# Reading a nanobody interface on a Kyrpidia serine protease

The target is a serine protease from Kyrpidia, possibly a single domain of it: MRCWADIRGDIVVFTLEETSSGQVQPRPPVSPEVSRAMPGRSGVLIHAVGGVGLNQIGGCIDVLNIHAYVKQIDVPRLAYVATDVRQLTAFMRVAKAWGLHGRASYFNHMADALEHLGGSSVRAVMTA

The starting binder is a nanobody: QVQLQESGGGLEQAGDSLRLSCAASGLTDRYTIDGWFRQAPGKEREFVAYISGRDGSTYYTNSVKGRFTISRDNAKNTVYLQMNSLKPEDTAVYYCARWNPIYYLIYGYEGIYWGQGTQVTVSS

Predicted complex (target, then binder):
């Protein structure tokens, strides 16, 4: 699995993508410029692309470090994007385990999540 | 400069308990994550557990939940892994690790400070 980060306005976007190698050593997810800008952002978005496994969502080190970052910086809003309802359910379990569920929202589409985190009213998809 | 020294590894029987210690030197703060990883022969190094410096919250890989407990003595700057109900599948070199989440996000694996490892062997 690979993880990288991007800045979109006041949002840090983390993307998780399954790789064919199954490799767990990520490339650096952010540039030094992005890293220096990450504190003080008002939102984090976590996007699971394609076939990221449910066990990877539940326990991989990238997911753990992203959630520790959200907790450490006290980021006020968190959004998850995945097309598979089972992936969103796994993220909801992780968010609950971190005590972050109250600031979390769940979406099937990236555009809706970004609009929500930008302060626009967008209906979140909550899958249980 | 962070330096980590594991101790407490050894040969155990299935069902036994073992406590690993990690003495750390160097700076720490409330954002420091301390953890344990393990590497079985021929396998990639895998996450076992961590403890957060911010709030003392803990997290465990599924295969050790309910059996292993991570803790930290801040006065001694020492992290412990209490391993109960040991199984042959727990046989590995155990590595203490220390990182900051932001630094890990920049540098990946190189953002983790590693100990030299301690062998744990569990016979059936």

The site centers on a helical stretch of the target carrying Ile61, Leu64, Asn65, Ala68, Tyr69 and Gln72, with strand residue Phe14 and loop residue Val30 nearby. Residues are numbered sequentially along each chain, with no antibody scheme.

All structures and outcomes here are a model's predictions, unverified by experiment. Each variant is built on the best design so far, the incumbent, and compared with it.

## 1. W99S + Y109L

In CDR3, Trp99 rests against the target's Asn65 and hydrogen-bonds to it, while Tyr109 has no steady contact. The prediction is weakened binding.

The model cannot place this variant reliably. Serine probably falls short of the surface tryptophan covers, though either mutation could be responsible.

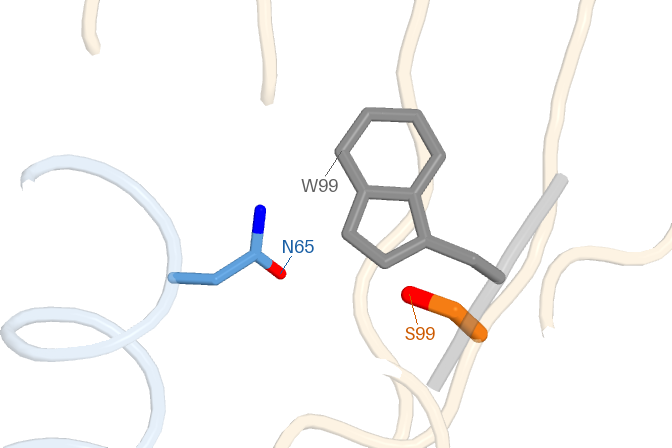
W99S beside target Asn65, with the old side chain gray, the new one orange and target residues blue. The close-ups each come from a single predicted structure, whose polar contacts are dashed; the text goes by what most predictions agree on, which may be fewer bonds.

## 2. L105M + Y109G

CDR3's Leu105 nestles among target Phe14, Met38, Asn65, Ile66 and Tyr69, whereas Tyr109 has no regular partner. Per the model, the pair probably impairs recognition.

No dependable pose emerges. Methionine stays hydrophobic and glycine can loosen a loop, but their effects cannot be separated here.

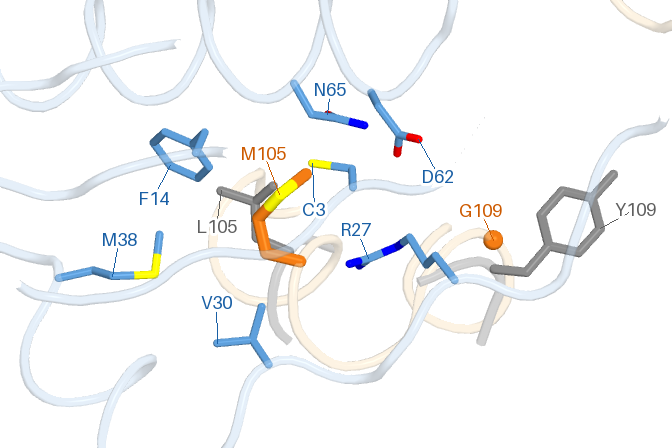
L105M + Y109G with target Cys3, Phe14, Arg27, Val30, Met38, Asp62 and Asn65.

## 3. Y59D + E110S

Tyr59 in CDR2 hydrogen-bonds to the backbone of target Gly58. Glu110 in CDR3 makes no lasting contact. Following these mutations, the binder is expected to bind more weakly.

Its placement becomes uncertain. Aspartate may be too short to replace tyrosine's bond.

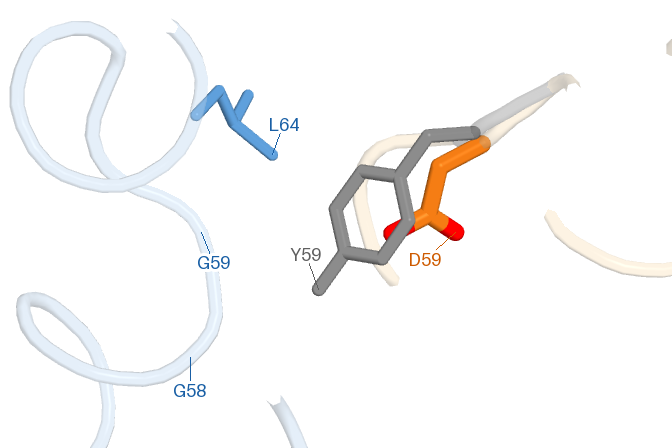
Y59D, overlaid on the earlier pose, with target Gly58, Gly59 and Leu64.

## 4. I33T + P101F

CDR1's Ile33 has no steady contact, and CDR3's Pro101 lies against target Ala68 and Tyr69. For binding, the pair is predicted to be strongly detrimental.

The model settles on no pose. Phenylalanine may crowd the helix while removing proline's constraint on the loop.

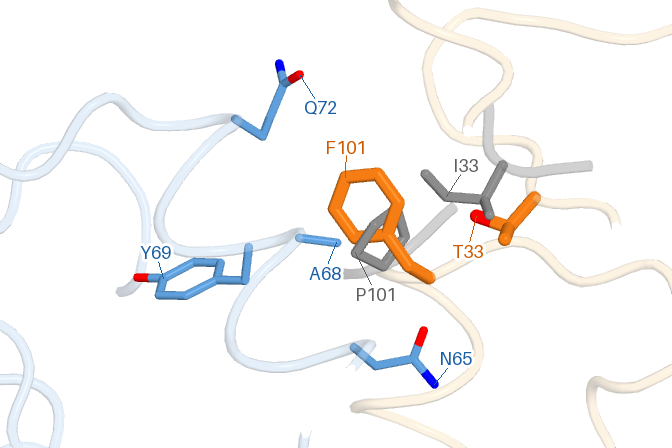
P101F + I33T with target Asn65, Ala68, Tyr69 and Gln72.

## 5. I33L + P101Y

The same binder positions change: Ile33, without a regular partner, and Pro101, against target Ala68 and Tyr69. In the model, this seems to hurt binding badly.

Again the pose is unreliable. With Ile33 replaced conservatively, suspicion falls on the large ring at 101, although neither mutation is isolated.

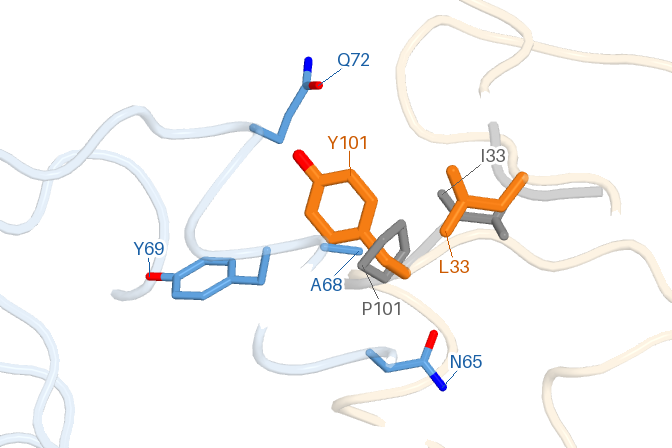
P101Y + I33L with target Asn65, Ala68, Tyr69 and Gln72.

## 6. I106L + I112V

In CDR3, Ile106 touches target Val30 and Ser35, and Ile112 grazes Ile61. With both mutations, the complex is predicted to be more stable. This variant becomes the incumbent.

Leu106 keeps only Ser35, Val112 has no steady contact, and the binder's Arg54 stops leaning on target Lys71. These losses do not explain the gain.

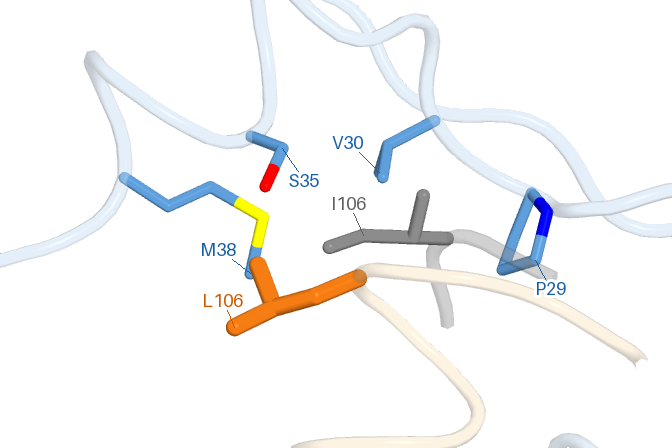
I106L with target Pro29, Val30, Ser35 and Met38.

## 7. Y50F + Y104K

CDR2's Tyr50 hydrogen-bonds to the backbone of target Gly59 and touches Leu64. CDR3's Tyr104 covers target Ile61 and Asn65. Predicted binding is greatly weakened.

No trustworthy pose remains. Phenylalanine lacks the bonding hydroxyl, and lysine brings charge beside a hydrophobic residue. Either could be costly.

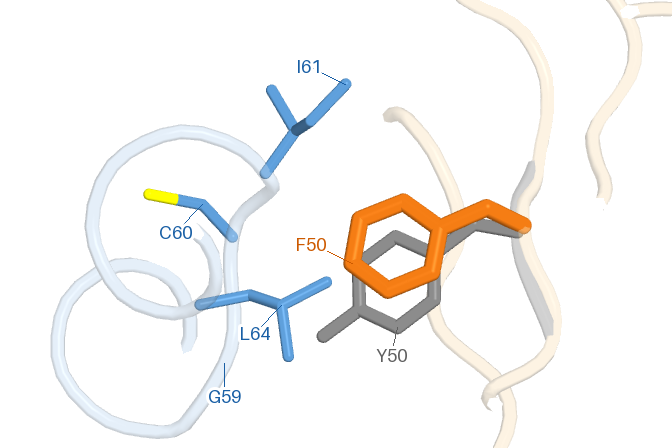
Y50F, overlaid on the earlier pose, with target Gly59, Cys60, Ile61 and Leu64.

## 8. Y50K + Y107W

Binder Tyr50, which meets target Gly59 and Leu64, now changes alongside CDR3's Tyr107, which has no steady contact. According to the model, recognition is probably severely impaired.

The binder's position is unresolved. Both replacements at 50 give up a ring tipped with a hydroxyl, a plausible shared cause, though each has a companion mutation.

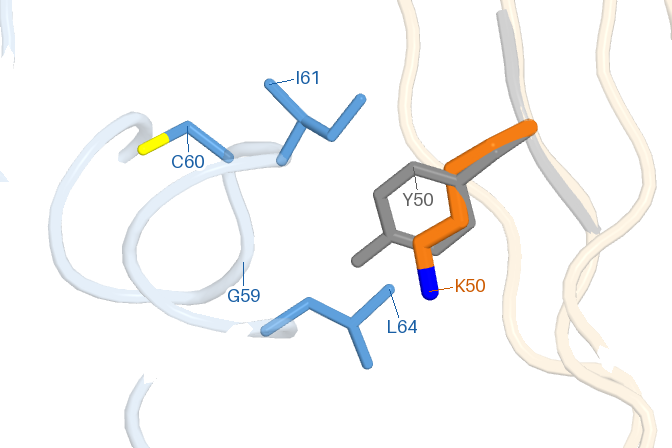
Y50K, overlaid on the earlier pose, with target Gly59, Cys60, Ile61 and Leu64.

## 9. P101L + Y109F

Binder Pro101 now sits against target Asn65 and Ala68, while Tyr109 still lacks a regular partner. After these mutations, the binder is expected to hold on more weakly.

The pose shifts. Leu101 adds target Tyr69, and Phe109 brushes Ile61. The binder's Tyr104 gains hydrogen bonds with target Arg27 and Asp62, but its Leu105 loses Pro29. The new contacts may not repay the loss of proline's compact, rigid shape.

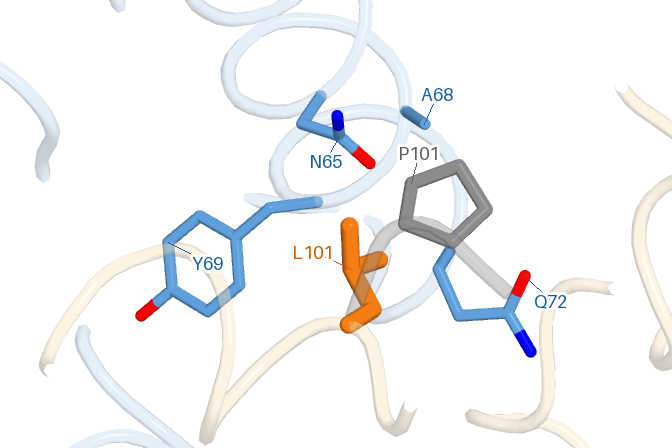
P101L with target Asn65, Ala68, Tyr69 and Gln72.

## 10. Y31N + Y103E

CDR1's Tyr31 leans on target Gln72, and CDR3's Tyr103 makes no lasting contact. The model rates the pair beneficial for binding, and both mutations carry forward.

Asn31 still touches Gln72, Glu103 finds no steady partner, and framework Phe47 gains target Val24. Polar side chains may suit these peripheral positions, but neither mutation can claim the credit.

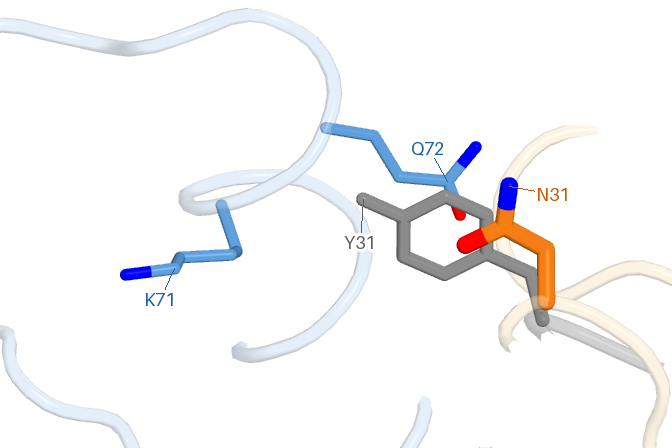
Y31N with target Lys71 and Gln72.

## 11. R30S + I33V

In CDR1, Arg30 has no steady contact, while Ile33 now touches target Leu64. The pair seems to hurt modelled binding considerably.

The model finds no convincing pose. Valine may fall short of Leu64, or Arg30 may support the binder's own loop.

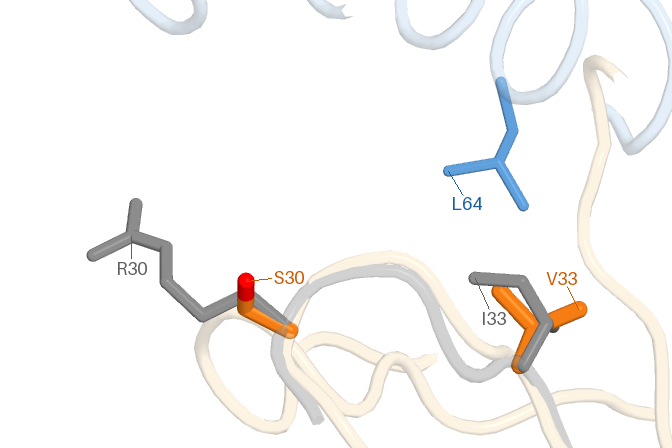
I33V + R30S, overlaid on the earlier pose, with target Leu64.

## 12. G53L + G111S

Neither Gly53 in CDR2 nor Gly111 in CDR3 has a regular target partner. Assuming both are replaced, the complex is expected to be more stable. This is the new incumbent.

The new side chains also stay clear of the target, but other contacts rearrange. Binder Leu105 gains a backbone-to-backbone hydrogen bond with target Val30, Leu106 moves from Ser35 to Val30, and Ile102 reaches Ala68. Binder Phe47 loses Val24. Replacing flexible glycines may steady the loops in a better-fitting shape.

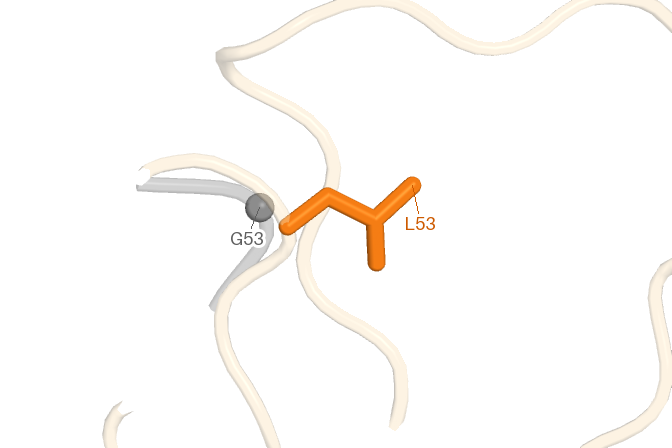
G53L, with no target residue close enough to draw.

## 13. Y104L + Y109A

Binder Tyr104 covers target Ile61 and Asn65, and Tyr109 skims Val24, Gln25 and Pro26. The forecast is much weaker binding.

The pose becomes unreliable. Leucine, like lysine before it, may be a poor substitute for the broad ring at 104, though removing the ring at 109 could matter too.

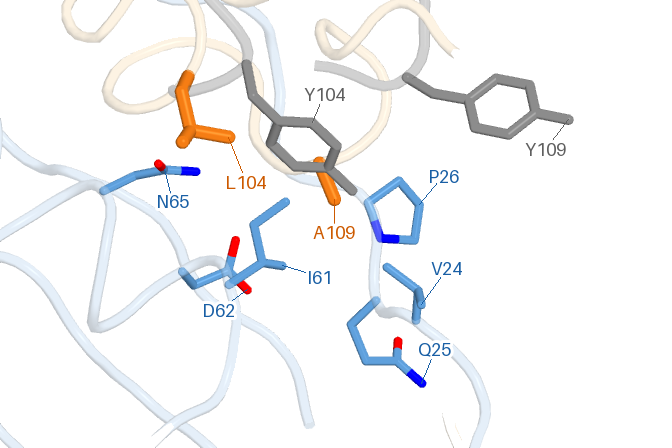
Y104L + Y109A with target Val24, Gln25, Pro26, Ile61, Asp62 and Asn65.

## 14. N31Y + L106I

These mutations restore two starting residues. Binder Asn31 currently has no steady contact, and Leu106 touches target Val30. Per the model, the pair probably impairs recognition sharply.

Tyr31 regains target Gln72, Ile106 meets Ser35 instead of Val30, and binder Ile102 loses Ala68. Isoleucine branches nearer the backbone and may fit this loop less well, although Tyr31 could share the blame.

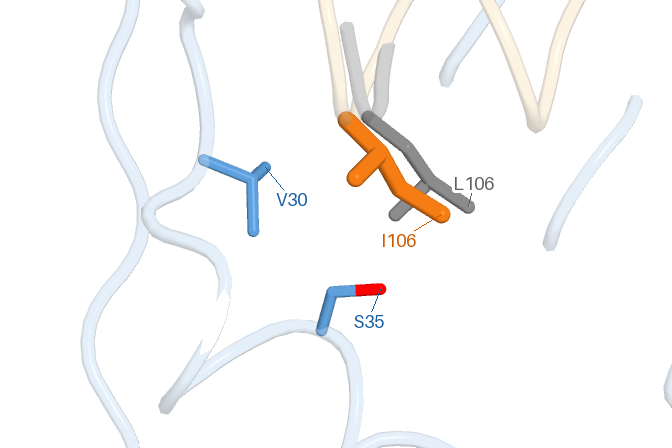
L106I with target Val30 and Ser35.

## 15. Y59F + Y107P

Binder Tyr59 now hydrogen-bonds to both the backbone and side chain of target Asn55, and lies against Asn55, Gly59 and Cys60. Binder Tyr107 grazes target Pro28. Following the mutations, predicted binding is far weaker.

The model cannot fix a pose. Phenylalanine, like aspartate earlier, cannot offer a hydroxyl at tyrosine's reach, and proline may also distort CDR3.

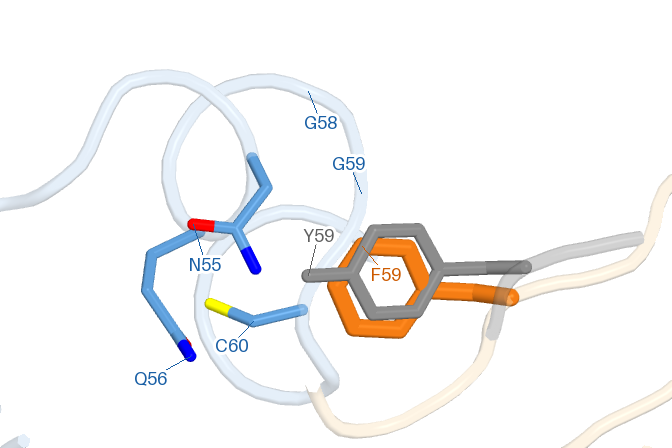
Y59F, overlaid on the earlier pose, with target Asn55, Gln56, Gly58, Gly59 and Cys60.

## 16. L105M

Binder Leu105 touches target Phe14, Pro29, Val30, Asn65 and Tyr69, and its backbone hydrogen-bonds to that of Val30. For binding, the mutation is predicted to be beneficial, and it is kept.

Met105 preserves all of this and adds target Ile66. Binder Tyr104 gains Pro29 and Leu106 gains Tyr69, while Ile102 loses Ala68. Methionine's longer, flexible chain probably fills this hydrophobic pocket better. Its loss in variant 2 may therefore reflect Y109G or the different background.

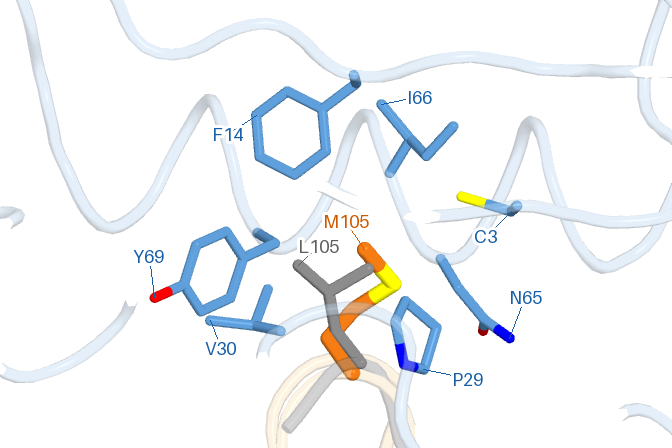
L105M with target Cys3, Phe14, Pro29, Val30, Asn65, Ile66 and Tyr69.

## What this target asks of a binder

The best design is variant 16: QVQLQESGGGLEQAGDSLRLSCAASGLTDRNTIDGWFRQAPGKEREFVAYISLRDGSTYYTNSVKGRFTISRDNAKNTVYLQMNSLKPEDTAVYYCARWNPIEYMLYGYESVYWGQGTQVTVSS

It carries Y31N + G53L + Y103E + L105M + I106L + G111S + I112V. Its interface is modelled confidently, and its predicted binding is far better than the start's.

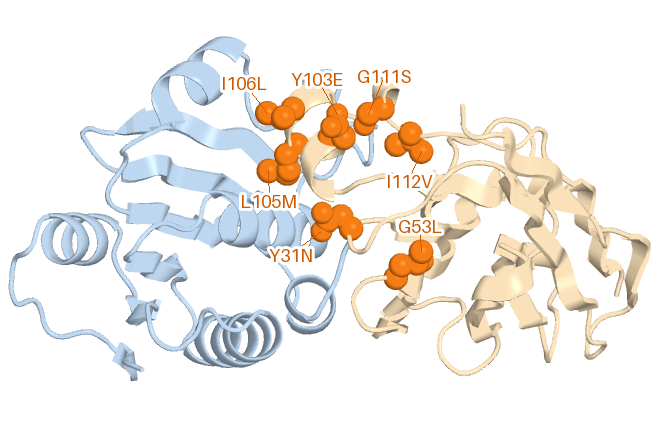
The final complex, with the target pale blue, the binder pale orange and side chains differing from the start as orange spheres.

The predictions favor a hydrophobic CDR3 anchor: Met105 among target Phe14, Pro29, Val30, Ile66 and Tyr69, backbone-bonded to Val30 and flanked by Leu106. Along the target helix, they favor Trp99 bonding to Asn65, compact Pro101 against Ala68, aromatic Tyr104 over Asn65 and Ile33 beside Leu64. In CDR2, they favor tyrosines at 50 and 59, bonding to target Gly59 and Asn55 respectively.

They disfavor bulk at binder position 101, loss of those tyrosine hydroxyls, and replacement of the rings at 99, 104 and 109. Polar residues at 31 and 103 and non-glycines at 53 and 111 appear welcome. Only L105M is tested alone, so the other preferences remain inferences from paired mutations.